The target is a DUF192 domain-containing protein from Paracoccus: MKLRAATVFLALLAYNPSLALAATCHPDRALFQGRGAPVEVSVEIADSGKERARGLMFRRDLPPGQGMLFIYESPQPISFWMRNTLIPLDMIFIDARGEVRHVHPMAQPLDETEIPGAAPGDPEPERLMVLEVPGGDAARLGIRPGMVLSHPRLPQDGALAPCD

The starting binder is a nanobody (VHH), numbered sequentially rather than by an antibody scheme: QVQLQESGGGLVQAGGSLRLSCAASERLSSFKAMGWFRQAPGREREFLAQITWSSGRTYYAESVKDRTTISRDNAKNTVYLEMNNLNADDTGIYFCAAARRGFGIDEEKYGYWGQGTQVTVSS

Co-folded model of the target and the binder:
Amino acid sequence: MKLRAATVFLALLAYNPSLALAATCHPDRALFQGRGAPVEVSVEIADSGKERARGLMFRRDLPPGQGMLFIYESPQPISFWMRNTLIPLDMIFIDARGEVRHVHPMAQPLDETEIPGAAPGDPEPERLMVLEVPGGDAARLGIRPGMVLSHPRLPQDGALAPCD
Amino acid sequence: QVQLQESGGGLVQAGGSLRLSCAASERLSSFKAMGWFRQAPGREREFLAQITWSSGRTYYAESVKDRTTISRDNAKNTVYLEMNNLNADDTGIYFCAAARRGFGIDEEKYGYWGQGTQVTVSS
């Protein structure tokens, strides 16, 4: 049963501060909130060294609105590449609070050039998660720095948009 | 050919400290990051520490961060690992690794590896 905002909205509209509402979470959905309507991406999870190393390698397609969510055990500086990756991808780098900190659009197939998870000069370069979507999908879906992820694998104590 | 040579391993008393060195055959500036990993008997190799070239930022595995330090001496092309308060679980082969095309905790980021040095912690 979704915690549908119908019950929560009635109470929250009367009492809602300006903070983000708790979100209904599911492991295979990444929900992003910002100024507009929420954005949802259906995700596969890569949360071991082996799964992350494989990633989306050798995939010949990835439908719009789908992606792979890479999850690390703790926040750290990271970089990605397109080794053995046959389709263009957008890379969305997310910190431990769920904030989108950096988006790298249109990473090109087979390009092994390093893609850092932080823009130059970012004083907080640590990332906990990375979402890969089809090249162009971050723009189409409106996912940009400053938006906030809800997902059950984020540490809930510090999440900007916790589950429930 | 990039060569990495670890030294400083051996037998250490429980509660003691280790200090490992890793001499690189190239200037450290040719790498994006240097790291230390270890492999206990019968276990997968695990990340311990990383130092990035450009910023000098260090990062540590959560399980060891309270007692571990990675550092470097650019003039000697050498990276160090210090670990204090050792116990039997710290026994294993310790590897130095270097990354030229990326960085992170996952082994596949590191293209160059030393042969490893054995550390044995006795009670």
């Amino acid at each position: 049963m979704k915690l549908r905002a119908a019950t929560v909205f009635l109470a929250l509209l009367a009492y809602n501060p300006s903070l983000a509402l708790a979100a209904t979470c599911h492991p295979d959905r990444a929900l992003f909130q910002g100024r507009g309507a929420p954005v949802e991406v259906s995700v596969e999870i890569a949360d071991s060294g082996k799964e992350r190393a494989r990633g989306l390698m050798f995939r010949r397609d990835l439908p719009p609105g789908q992606g792979m969510l890479f999850i690390y055990e703790s926040p750290q500086p990271i970089s990605f590449w397109m080794r053995n990756t046959l389709i263009p991808l957008d890379m969305i780098f997310i910190d431990a609070r769920g904030e989108v900190r950096h988006v790298h659009p249109m990473a090109q197939p087979l390009d092994e050039t390093e893609i850092p998870g932080a823009a130059p000069g970012d004083p907080e370069p640590e990332r906990l998660m990375v979402l890969e979507v089809p090249g162009g999908d971050a723009a189409r879906l409106g996912i940009r720095p400053g938006m906030v992820l809800s997902h059950p694998r984020l540490p809930q104590d510090g999440a900007l948009a916790p589950c429930d | 050919q990039v060569q990495l040579q670890e030294s400083g391993g051996g037998l250490v008393q429980a509660g003691g400290s280790l200090r490992l060195s890793c001499a690189a055959s190239e200037r450290l500036s040719s790498f994006k990051a240097m790291g230390w990993f270890r492999q206990a008997p019968g276990r997968e190799r695990e990340f311990l520490a990383q130092i990035t070239w450009s910023s000098g930022r260090t990062y540590y595995a959560e399980s060891v961060k309270d007692r571990t330090t990675i550092s470097r001496d650019n003039a000697k092309n050498t990276v160090y690992l210090e670990m204090n308060n050792l116990n039997a679980d710290d026994t294993g082969i310790y590897f130095c690794a270097a990354a030229r095309r990326g960085f992170g905790i996952d082994e596949e980021k590191y293209g160059y590896w030393g042969q490893g040095t054995q550390v044995t912690v006795s009670s």

The site lies mostly on target loops: Y72 to W81, R83, E112, E114, P123, P125 and E126. A helical patch adds G49, K50, R52 and A53. All structures and outcomes here come from computation, not from laboratory measurement. Each mutant is built on the best design so far, called the incumbent, and compared with it.

## Mutant 1: T52L

Problem: The starting binder has no reliably modelled position on the target, so no contacts can be assigned to T52 in CDR2. What does the more hydrophobic T52L do?

Solution: The mutant is predicted to bind better and becomes the incumbent. L52 makes no consistent contact with the target, so the interface does not explain the gain.

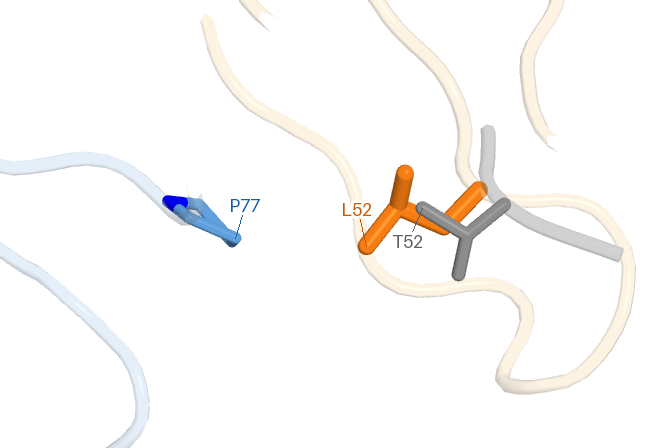
T52L beside target P77, with the old side chain in gray, the new one in orange and target residues in blue. Only one of the repeated predictions is pictured each time, with dashes for its possible hydrogen bonds; the discussion ignores those that don't recur across predictions.

## Mutant 2: F103N

Problem: In CDR3, F103 rests against target P77, I78, S79 and E114, and its backbone hydrogen-bonds to S79. How does the small, polar replacement F103N fare?

Solution: Predicted binding is much weaker, and F103 stays. The mutant has no dependable placement on the target. Asparagine can offer the same backbone bonds, so the likely loss is nonpolar packing.

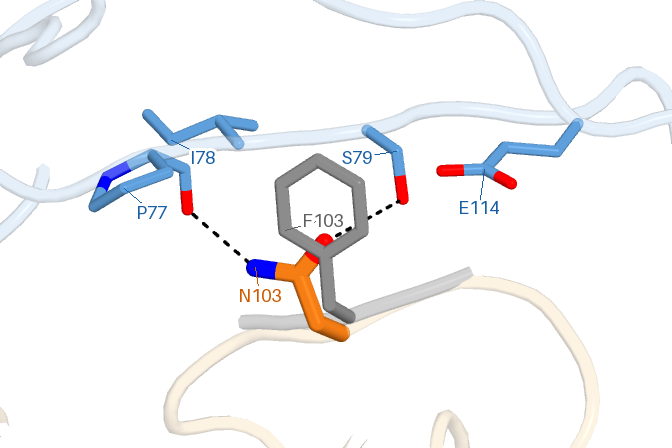
F103N with target P77, I78, S79 and E114.

## Mutant 3: I105L

Problem: CDR3 residue I105 lies against target Y72 and Q76. Does I105L, which only moves a branch along the side chain, matter?

Solution: It is expected to enhance affinity and is carried forward. L105 gives up Y72 but keeps its packing on Q76 and adds a backbone hydrogen bond to it. Moving the branch away from the backbone may let that bond form. The gain comes even though binder K32 loses target E114, F103 stops packing on target S79, and binder D106 nears the like-charged target E73.

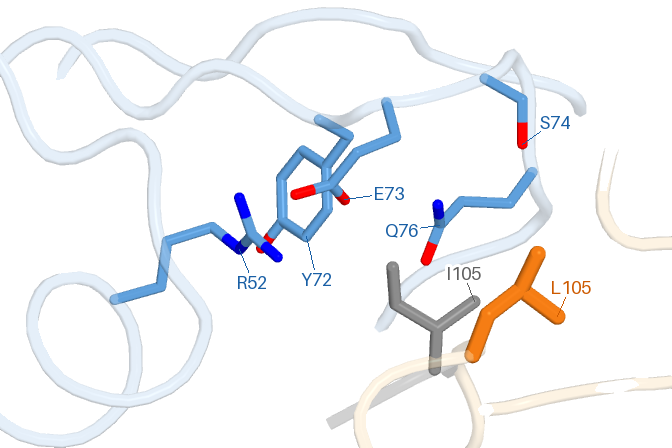
I105L with target R52, Y72, E73, S74 and Q76.

## Mutant 4: D106S

Problem: D106 in CDR3 forms a salt bridge with target R52 but also sits near the acidic target E73. What happens when D106S removes the charge?

Solution: This is a far poorer predicted binder, with no settled binding position, so D106 remains. The attraction to R52 probably outweighs any repulsion from E73.

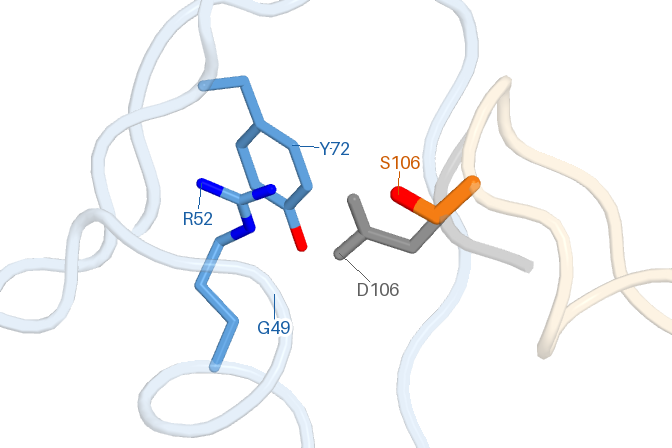
D106S with target G49, R52 and Y72.

## Mutant 5: R57K

Problem: R57 in CDR2 makes a salt bridge with target E126, lies on P125 and hydrogen-bonds to the backbone of P123. What follows from R57K, another positive side chain?

Solution: Predicted binding is about the same, and the incumbent stands. K57 retains only the salt bridge, which suggests that the charge pair is the most useful of these contacts.

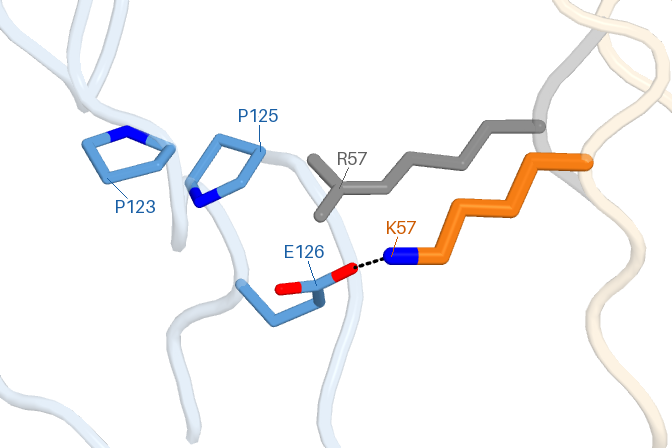
R57K with target P123, P125 and E126.

## Mutant 6: G104L

Problem: G104 in CDR3 only grazes target Q76, P77 and I78. What comes of giving it a side chain with G104L?

Solution: The mutation is expected to reduce affinity sharply and is dropped. The model no longer places the binder with any certainty. Leucine may crowd the target loop or disfavor a backbone shape that glycine adopts easily.

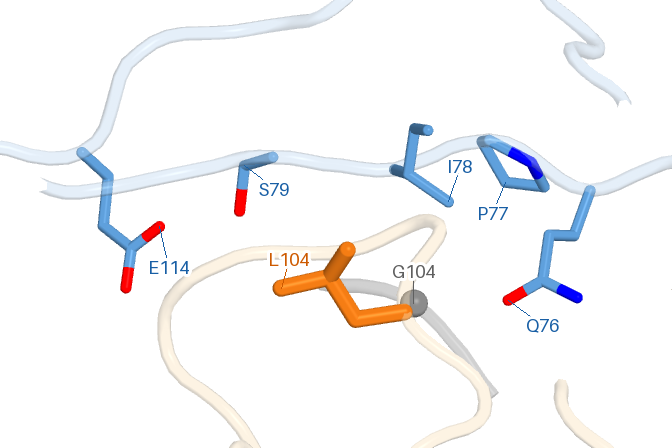
G104L laid onto the incumbent's pose, with target Q76, P77, I78, S79 and E114.

## Mutant 7: L105G

Problem: In CDR3, L105 both packs against target Q76 and bonds to it through the backbone. What is the effect of removing the side chain with L105G?

Solution: The mutant is predicted to bind worse, so leucine stays. G105 keeps the hydrogen bond but loses the packing. Binder K32 regains target E114, binder Y59 meets target Q76, and binder D106 moves away from target E73, yet these shifts do not compensate. With the isoleucine result, this suggests that position 105 benefits from having the bond and the packing together.

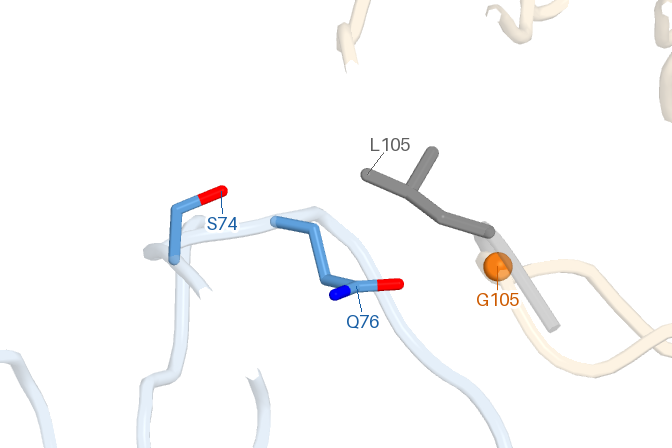
L105G with target S74 and Q76.

## Mutant 8: F103L

Problem: F103 in CDR3 now packs on target P77 and I78, with its backbone bonded to S79. How does the smaller, aliphatic F103L compare?

Solution: Predicted binding is much stronger, making this the new incumbent. L103 keeps P77 and the S79 bonds while releasing I78. Binder G104 gains a backbone-to-backbone hydrogen bond with target P77, and binder K32 forms a salt bridge with target E114. Leucine probably supplies the nonpolar surface that asparagine lacked, while letting CDR3 fit more closely than the ring allowed.

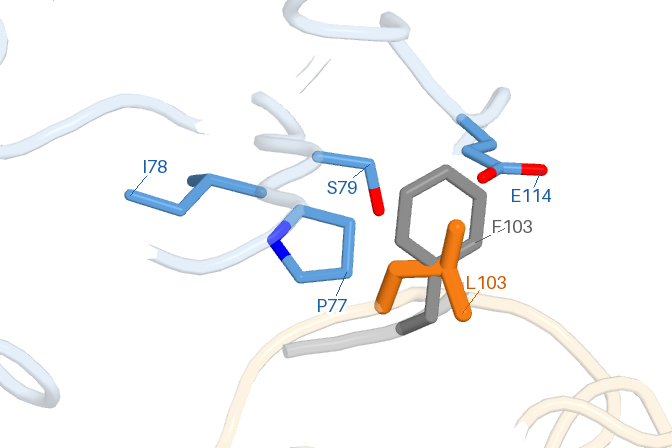
F103L with target P77, I78, S79 and E114.

## Mutant 9: L28I

Problem: L28 in CDR1 has no lasting contact with the target. Does L28I make a difference?

Solution: Expected affinity is essentially unchanged, and L28 is retained. I28 has no steady partner either, as fits a conservative swap outside the interface.

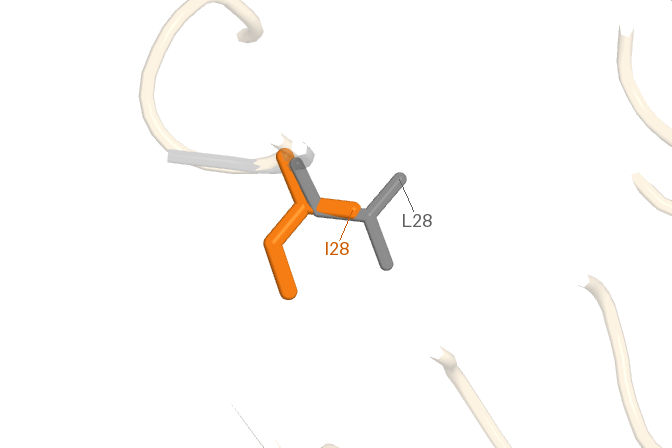
L28I, with no target residue close enough to be drawn.

## Mutant 10: Q50E

Problem: Q50 in CDR2 just brushes target P77. What happens when Q50E keeps the shape but adds a negative charge?

Solution: The mutant is predicted to bind far worse and is set aside. It has no reliable docked position. So light a contact does not explain the loss, though burying an unpaired charge beside proline could be costly.

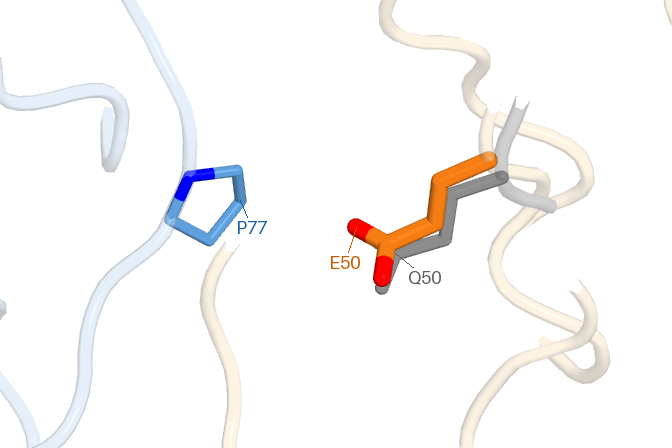
Q50E with target P77.

## Mutant 11: Y59L, G104Y and D106W

Problem: Y59 in CDR2 packs on target Q76, P77 and E126 and hydrogen-bonds to E126. In CDR3, G104 bonds to the backbone of target P77, and D106 pairs with target R52 near E73. How do Y59L, G104Y and D106W fare together?

Solution: They yield a much poorer predicted binder, and none is kept. No trustworthy complex emerges. The mutations remove a hydroxyl, add bulk at the glycine and eliminate the acid. The last two echo earlier losses, but no single mutation can be assigned the blame.

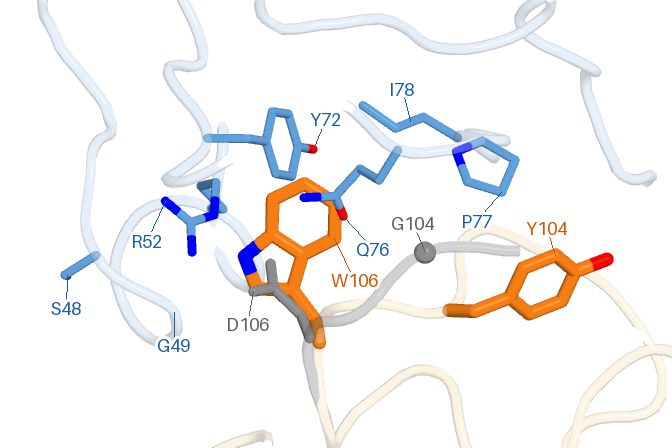
D106W and G104Y laid onto the incumbent's pose, with target residues including R52, Y72, Q76, P77 and I78.

## Mutant 12: G102D, L103Y and K109R

Problem: In CDR3, G102 skims target S79 and E114, L103 engages target P77 and S79, and K109 hydrogen-bonds to the backbone of S79. What is the combined effect of G102D, L103Y and K109R?

Solution: The set is expected to reduce affinity greatly, so the incumbent holds. Several contacts are added: Y103 spreads onto target I78, S79 and E114, R109 bonds to target Y72, and D102 grazes target W81. However, binder G104 loses its bond to target P77, and binder E44 loses a salt bridge with target K50. A ring at 103 may again hinder the close fit, and D102 puts an acid near target E114, but these causes cannot be separated.

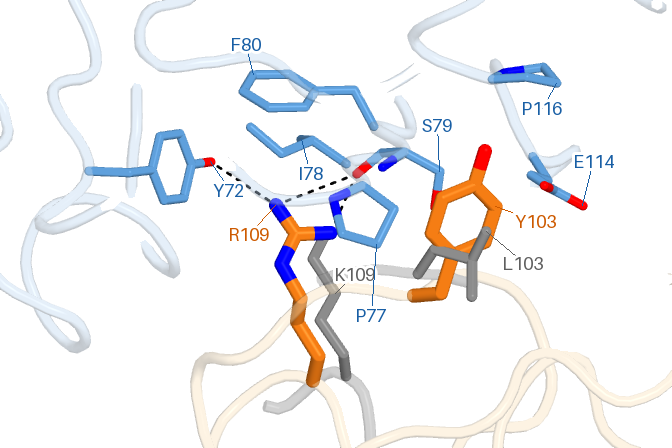
L103Y and K109R with target residues including Y72, P77, I78, S79 and E114.

## Mutant 13: R57W

Problem: R57 in CDR2 still contacts target P123, P125 and E126. What does the large, neutral ring of R57W do here?

Solution: Predicted binding is far weaker, and arginine stays. W57 lies on P125 but loses the P123 hydrogen bond and the E126 salt bridge. Binder L52, which by now packs on target P77, loses that contact too. Since lysine was tolerated with only the salt bridge, the missing charge is the likeliest cause, perhaps compounded by bulk.

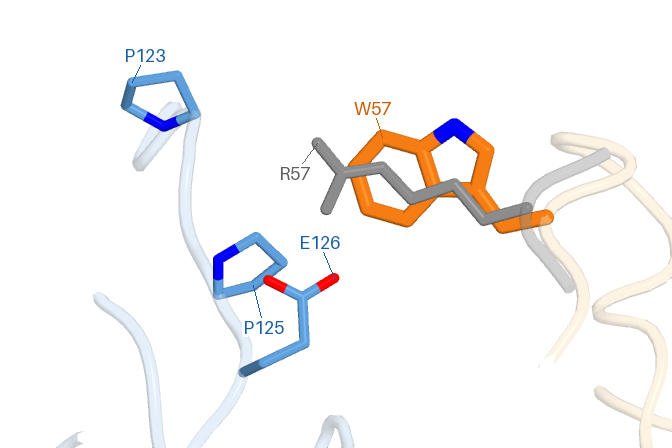
R57W with target P123, P125 and E126.

## Mutant 14: L52I, W53I and G111E

Problem: L52 in CDR2 rests on target P77, while its neighbor W53 and CDR3's G111 have no consistent target partners. What results from L52I, W53I and G111E?

Solution: The mutant is a better predicted binder, and all three mutations are carried forward. I52 still rests on P77, and neither I53 nor E111 gains a steady contact. The contacts leave the improvement unexplained, and the credit belongs to the group.

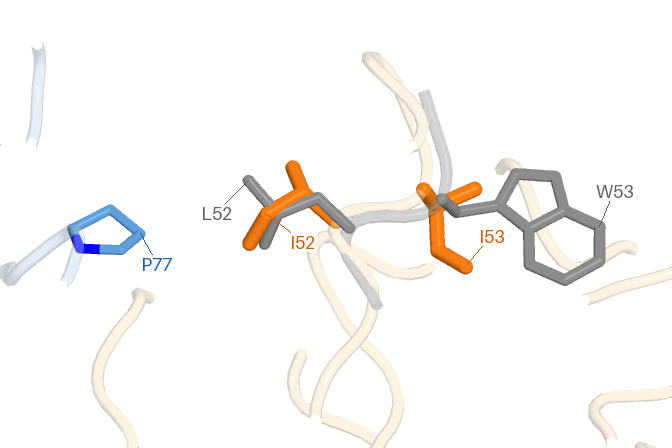
L52I and W53I with target P77.

## Mutant 15: E108D

Problem: E108 in CDR3 leans on A53 in the target's helical patch. How does shortening it with E108D affect the design?

Solution: The mutant is predicted to bind about equally well, and E108 remains. D108 also reaches A53, so the exact length of this acid seems unimportant.

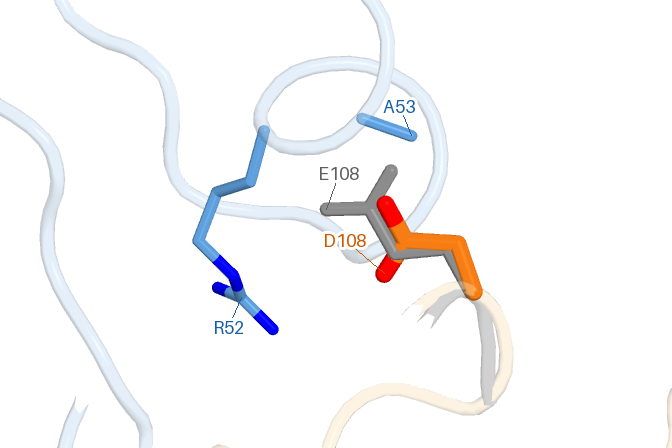
E108D with target R52 and A53.

## Mutant 16: R101K

Problem: R101 in CDR3 lies on target W81 and forms a salt bridge with E112, close to the like-charged target R83. How does R101K compare?

Solution: Predicted binding hardly changes, so the incumbent keeps its place. K101 preserves those relationships and also packs on E112, while binder K109 picks up target W81. Either long, positive side chain appears able to cover the ring and reach the acid.

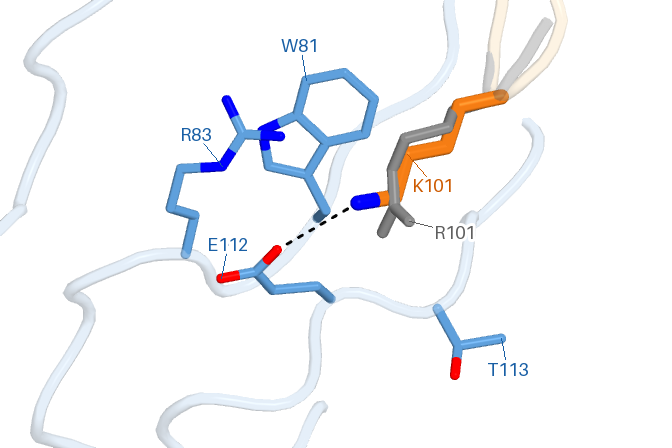
R101K with target W81, R83, E112 and T113.

## What this target wants

The best design is mutant 14, which differs from the start by T52I, W53I, F103L, I105L and G111E. It is predicted to bind far better than the start, with a confidently modelled interface.

Its sequence is: QVQLQESGGGLVQAGGSLRLSCAASERLSSFKAMGWFRQAPGREREFLAQIIISSGRTYYAESVKDRTTISRDNAKNTVYLEMNNLNADDTGIYFCAAARRGLGLDEEKYEYWGQGTQVTVSS

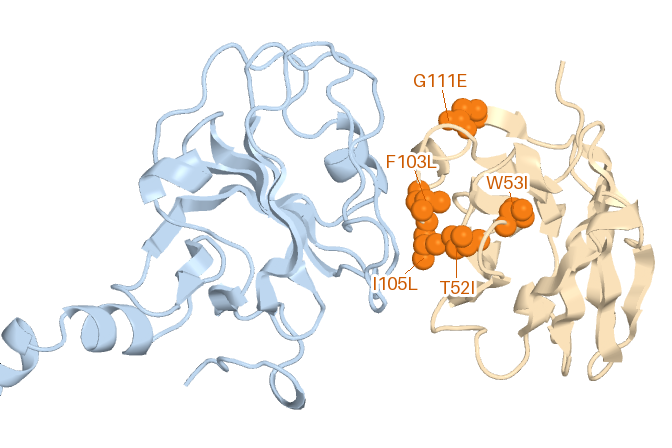
The whole final complex, with the target in pale blue, the binder in pale orange and side chains that differ from the start as orange spheres.

The predictions favor a CDR3 whose backbone hydrogen-bonds along the target loop: L103 to S79, G104 to P77 and L105 to Q76. Leucine is the preferred side chain among those tried at 103 and 105, and glycine is preferred at 104. Binder I52 and Y59 add packing on target P77, and binder K109 bonds to the backbone of target S79.

Around this core, the predictions favor complementary charges: an acid at binder 106 for target R52, and arginine or lysine at binder 57 and 101 for target E126 and E112. Binder K32 also pairs with target E114, although it was never varied.

They disfavor asparagine or an aromatic ring at binder 103, bulk at 104, glycine at 105, an acid at 50, and loss of the charge at 57 or 106. In these models, a close backbone fit with well-placed charges appears to count for more than extra side-chain contacts.